Engineer: Which surface of the target does the nanobody cover?

Analyst: A patch of strands, with a neighbouring loop and helix, on UPF0235 protein XU11_C0003G0009 from unclassified Candidatus Dadabacteria. The structures and every shift in binding are computed, not measured.

Engineer: The target sequence is MSYSKEESEVTIEVQVQPKSSCDEIFGLQNGRFKVKVTAPPEDGKANERLIELIARALGVSKSYVKIVRGETSRIKILKIKGVDRDKLDSFMRRFTN

The starting nanobody, numbered sequentially, is QVQLQESGGGLVQAGGSLRLSCAASGNTNYIATMGWYRQAPGKERELVASIFGISTENYADSVKGRFTISRDNAKNTVYLQMNSLKPEDTAVYYCAAANLYSITSEVPTESQYNYWGQGTQVTVSS

The predicted pose of the binder on its target:
Amino acid sequence: MSYSKEESEVTIEVQVQPKSSCDEIFGLQNGRFKVKVTAPPEDGKANERLIELIARALGVSKSYVKIVRGETSRIKILKIKGVDRDKLDSFMRRFTN
Amino acid sequence: QVQLQESGGGLVQAGGSLRLSCAASGNTNYIATMGWYRQAPGKERELVASIFGISTENYADSVKGRFTISRDNAKNTVYLQMNSLKPEDTAVYYCAAANLYSITSEVPTESQYNYWGQGTQVTVSS
Repeated sequence: MSYSKEESEVTIEVQVQPKSSCDEIFGLQNGRFKVKVTAPPEDGKANERLIELIARALGVSKSYVKIVRGETSRIKILKIKGVDRDKLDSFMRRFTN
Repeated sequence: QVQLQESGGGLVQAGGSLRLSCAASGNTNYIATMGWYRQAPGKERELVASIFGISTENYADSVKGRFTISRDNAKNTVYLQMNSLKPEDTAVYYCAAANLYSITSEVPTESQYNYWGQGTQVTVSS
């Protein structure tokens, strides 16, 4: 469709640092995003904050961000729907030396 | 611009072991998945094993329990430990790497691999 965007589903690995001083995606190494969240790890709070942060960073609804593995681990795999590939590329370039 | 260099291939008796290595150089921060493919004479190239990130491993059924893939993040190197080798494992083994925006799952399709090594021969004699 000429009015559709090139959007796709992407899979990313994240390493989460809870109880941090800020919410931030602060690095990318070997395909793994490094993420700080202020929320504590208890009761899924860090997970909810992670989902909010990733969704905002990639410009998608929170409902399009799913933790598919590692829900109770600091290392998680997320699936994100509706991601503009050019926007993802631009975002990742911020972390390339 | 990622370059892949395989090593560790050779001739080994059936039942033996080999360890393949693949060193990645260049702009490797984008590389989410690394894997090993193999191609025997007259056959199509096939997936042997892949690793997403540093811990999510996938194996072809024909090598499960015998082969182990691992990844060293500090050296940007992936390894394939091949145990209990059979003559049927004889092939050229290729290292491959896929970047984050080329994949839609933890196990990329062959066409989603952006970078390929030259291959290393593994020959298993009976």

What does G53→N/L100→Q do to the binder?

Analyst: These sit in CDR2 and CDR3, with no known contacts, since the starting design cannot be placed reliably. Predicted affinity falls. The mutant's placement is also uncertain, so contacts offer no explanation.

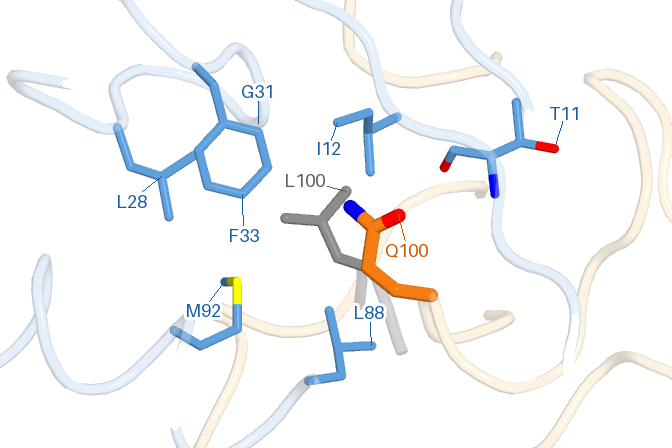
L100→Q near target I12, L28, F33 and M92, with the old side chain gray, the new one orange and target residues blue. These views use one predicted model apiece and draw its polar contacts as dashes; the discussion ignores those that don't recur across predictions.

Engineer: And I103→V in CDR3?

Analyst: I103 likewise has no known partners. The swap is predicted to strengthen binding, and this mutant becomes the current lead. It settles into a pose, with V103 grazing target E9, V10 and T11. Perhaps the shorter side chain lets the loop approach that strand.

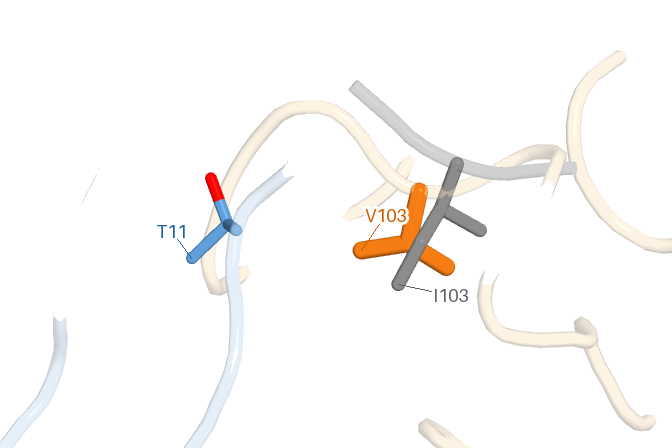
I103→V beside target T11.

Engineer: What about F52→Y/I54→L in CDR2?

Analyst: F52 rests against target T11, I12 and I77, and I54 against R32. Predicted affinity falls sharply, and no dependable pose remains. A hydroxyl may suit that largely nonpolar patch poorly, though the reshaped side chain at 54 could also be responsible.

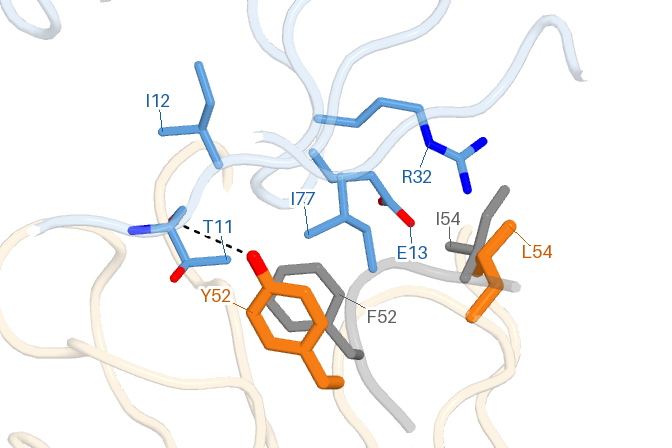
F52→Y/I54→L with target T11, I12, R32 and I77.

Engineer: T56→Y, in the same loop?

Analyst: T56 only brushes target R69 and I77. Predicted binding is essentially unchanged, so the current lead stays. The tyrosine lies against both and hydrogen-bonds to R69, showing that extra contact need not bring a gain.

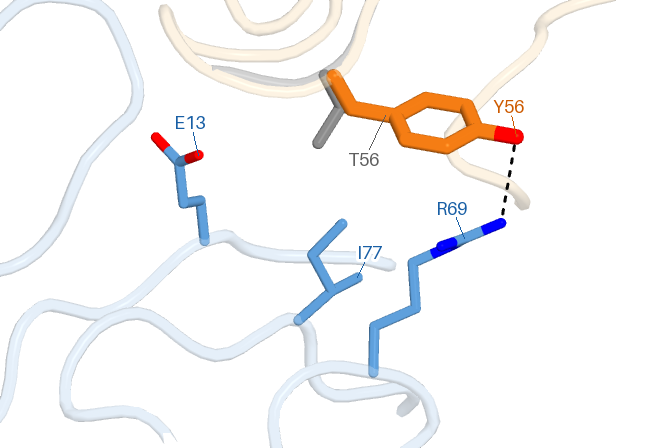
T56→Y near target R69 and I77.

Engineer: How does Y30→F/F52→V fare?

Analyst: Y30, in CDR1, leans on target M92, while F52 covers T11, I12 and I77. The mutant is less likely to bind, by the model, and its placement becomes uncertain. Valine may be too short for that patch, but the lost hydroxyl at 30 could contribute.

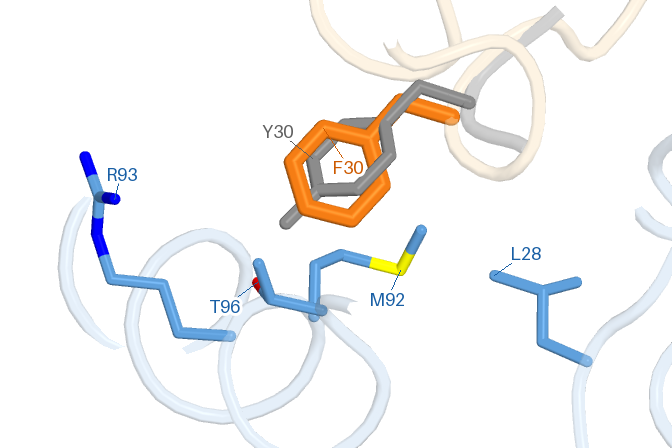
Y30→F near target L28, M92 and T96.

Engineer: And F52→G alone?

Analyst: That removes the ring from the same patch. It is predicted to weaken binding greatly, leaving no reliable pose. The packing at 52 probably matters, although glycine may also loosen the loop.

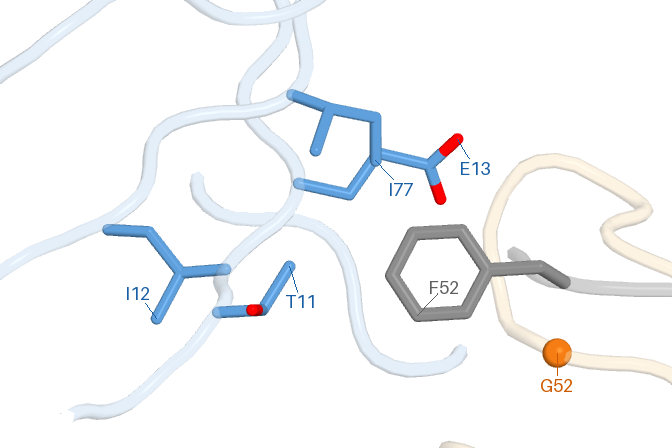
F52→G with target T11, I12 and I77.

Engineer: What happens with Y101→A in CDR3?

Analyst: Y101 lies along the target helix at R85, L88, D89 and M92, hydrogen-bonding to D89. Predicted affinity falls, and the pose becomes unclear. Alanine presumably can neither cover the helix nor reach the aspartate.

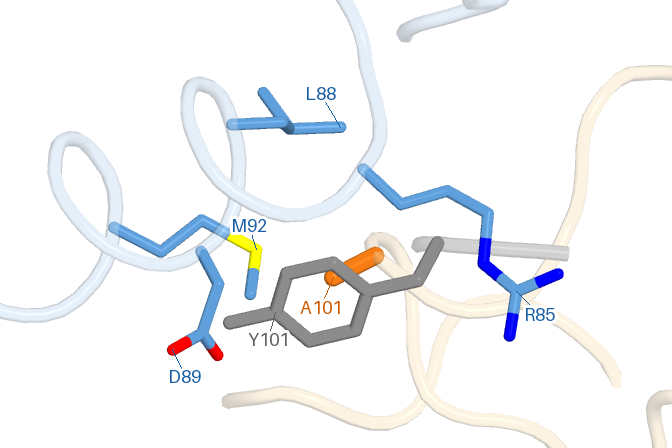
Y101→A beside target R85, L88, D89 and M92.

Engineer: F52→M/L100→I?

Analyst: F52 sits on its strand patch, and L100 against target L28, F33 and M92. Predicted affinity rises, making this the current lead. M52 keeps T11 and I77, and I100 keeps all of leucine's partners. Binder S55 and T56 gain hydrogen bonds to target R32 and E13. Both swaps preserve nonpolar packing, and the fit may be better, but their shares cannot be separated.

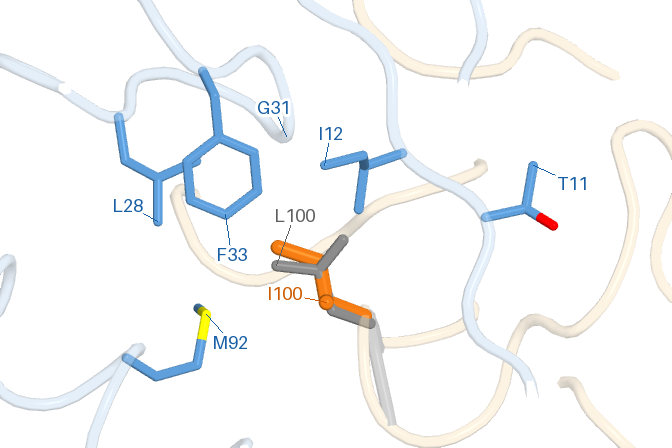
L100→I among target L28, F33 and M92.

Engineer: What of N29→W/S55→G?

Analyst: N29, in CDR1, touches target L28 and hydrogen-bonds to the backbone of N30 and G31. S55 bonds to R32. The pair is predicted to weaken binding. W29 reaches M92 and T96 but drops the N30 bond, binder Y30 loses its hold on M92 and T96, and G55 makes no lasting contact. Tryptophan may displace its neighbour, and the lost bonds may add to the cost.

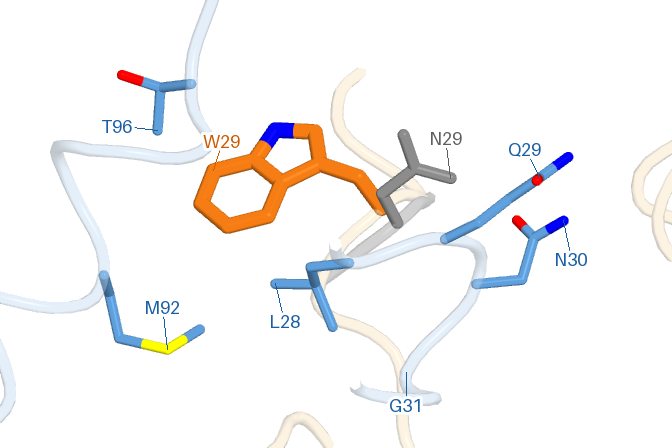
N29→W near target L28, N30, G31, M92 and T96.

Engineer: And N29→S/G53→E?

Analyst: N29 holds that same target loop, while G53 skims E13, N30 and G31. By the model, this mutant is far less likely to bind, and it has no settled pose. Serine may fall short of N30, or glutamate may be crowded and repelled by E13.

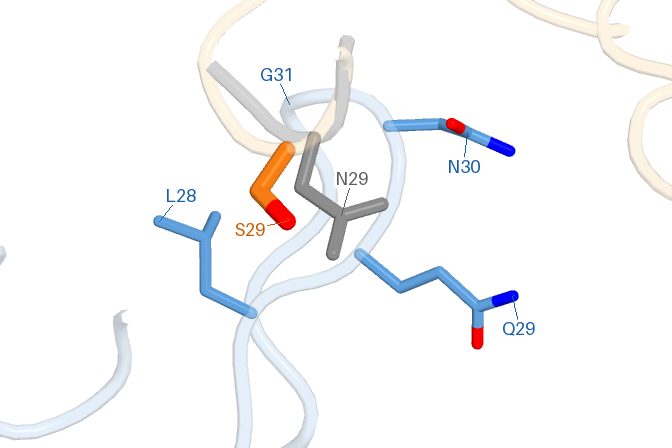
N29→S beside target L28, Q29, N30 and G31.

Engineer: How about T28→V/M52→A?

Analyst: T28, in CDR1, just reaches target N30, and M52 contacts T11 and I77. Predicted affinity falls steeply, with no trustworthy pose. This fits a need for bulk at 52, as glycine suggests, though the swap at 28 may contribute.

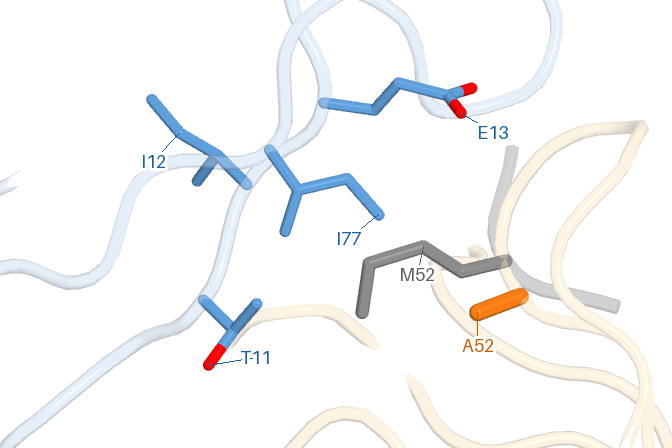
M52→A with target T11, I12 and I77.

Engineer: N99→D/Y101→R, both in CDR3?

Analyst: N99 has no stable target partner. Y101 covers L88, D89 and M92 and hydrogen-bonds to D89. These swaps are predicted to strengthen binding, and both enter the current lead. R101 still lies on L88 and M92, forms a salt bridge with D89, and bonds to R85 through its backbone. D99 stays out of contact, and CDR2 loses hydrogen bonds to E13 and R32. The charge pairing is a plausible cause, but an indirect effect of D99 remains possible.

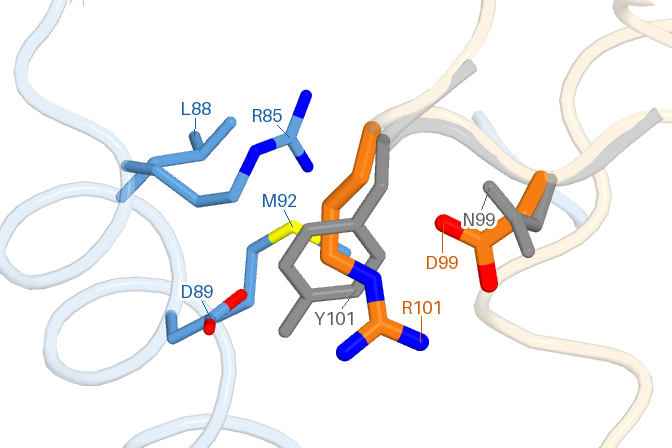
Y101→R/N99→D with target R85, L88, D89 and M92.

Engineer: What does A32→Q/S105→Y do?

Analyst: A32, in CDR1, grazes target G31, and the backbone of S105, in CDR3, bonds to T11. Predicted affinity falls a long way. Q32 bonds to the T11 backbone, but Y105 only skims that strand, and binder Y30, I31 and R71 lose hydrogen bonds to target M92, G31 and N30. The larger side chains may push the binder out of position.

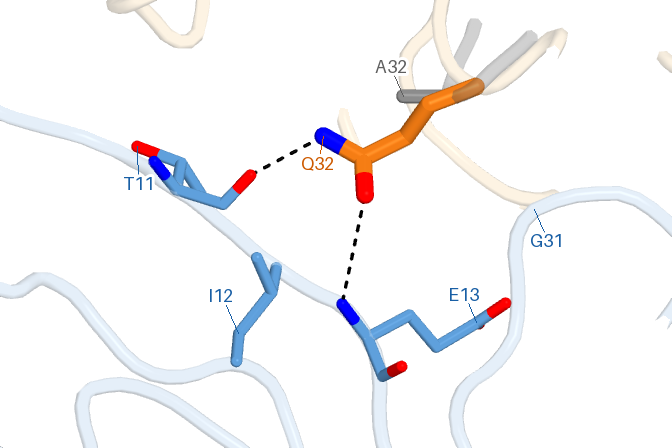
A32→Q near target T11, I12, E13 and G31.

Engineer: And Y30→M/M52→F?

Analyst: Y30 touches target L28, M92 and T96 and bonds to the M92 backbone. M52 now covers T11, I12 and I77. The mutant is more likely to bind, by the model, and becomes the current lead. M30 keeps M92 and T96, the restored F52 takes over methionine's partners, and binder N29 gains contact with L28. The tyrosine's hydrogen bond seems dispensable, but the contacts do not reveal which swap helps.

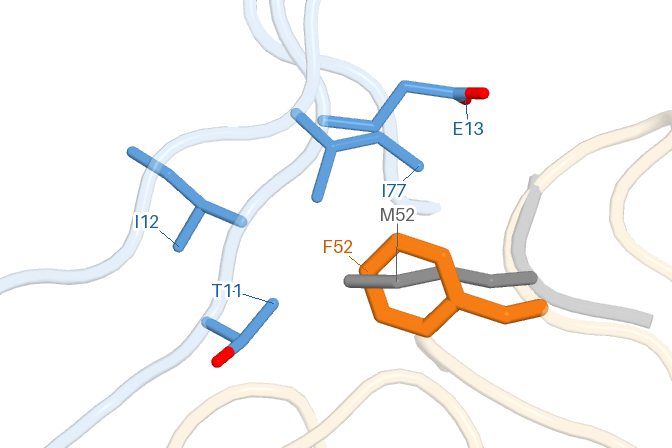
M52→F against target T11, I12 and I77.

Engineer: I100→F by itself?

Analyst: I100 nestles among target L28, G31, F33 and M92. The swap is predicted to weaken binding severely. Phenylalanine keeps those partners and adds I12, so lost contact there is not the explanation. The ring may be too bulky for a site that accepts leucine and isoleucine.

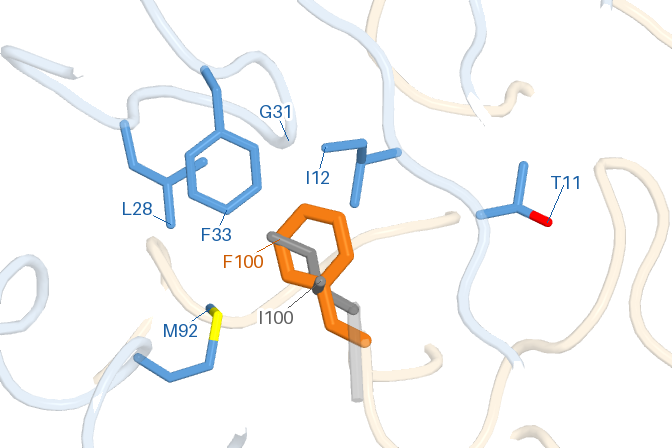
I100→F among target I12, L28, G31, F33 and M92.

Engineer: What about N29→D/R101→F?

Analyst: N29 touches target L28 and Q29 and bonds to N30 and G31. R101 covers L88 and M92 and pairs with D89. Predicted affinity falls heavily. D29 keeps the hydrogen bonds but loses L28. F101 bonds to R85 through its backbone and presses on D89 and M92, without the salt bridge. Leaving D89 without a polar partner may be costly, as may the new charge at 29.

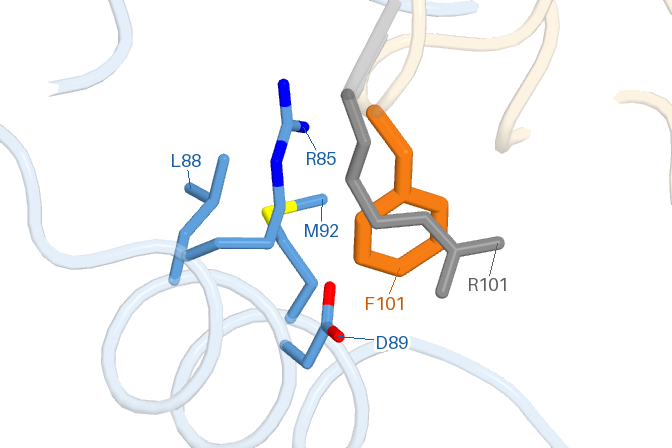
R101→F beside target R85, L88, D89 and M92.

Engineer: Which design comes out best overall?

Analyst: The current lead, carrying Y30→M/N99→D/L100→I/Y101→R/I103→V, with the original F52. It is far more likely to bind than the start, by the model, though confidence in its interface is only moderate.

Its sequence is QVQLQESGGGLVQAGGSLRLSCAASGNTNMIATMGWYRQAPGKERELVASIFGISTENYADSVKGRFTISRDNAKNTVYLQMNSLKPEDTAVYYCAAADIRSVTSEVPTESQYNYWGQGTQVTVSS

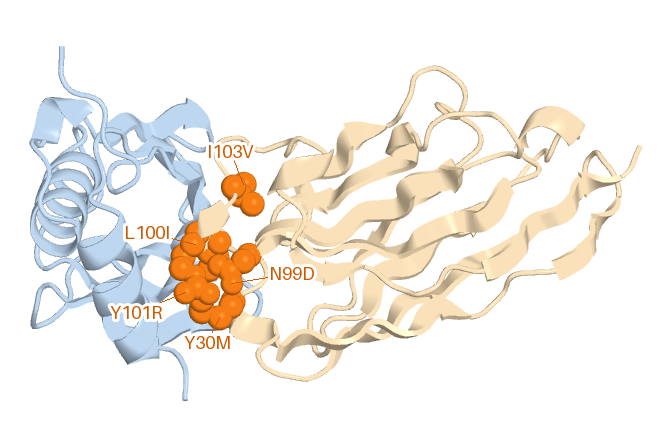
The final complex, with the target pale blue, the binder pale orange and side chains that differ from the start as orange spheres.

Engineer: So what does this target want from a binder?

Analyst: The predictions favor a large nonpolar side chain at binder 52, phenylalanine or methionine, over target T11 and I77, and a branched aliphatic one at 100 against L28, F33 and M92. Position 101 appears to need length and a polar tip for D89, as arginine provides. In CDR1, N29 holds the target's N30–G31 loop while M30 covers M92 and T96. Valine is favored over isoleucine at 103, whose backbone, with that of T104, bonds to target T11. Binder E106 adds a salt bridge to R69.

The predictions disfavor glycine at 52, alanine at 101 and phenylalanine at 100. Less certainly, because those swaps come in pairs, they argue against replacing N29 or enlarging A32 and S105.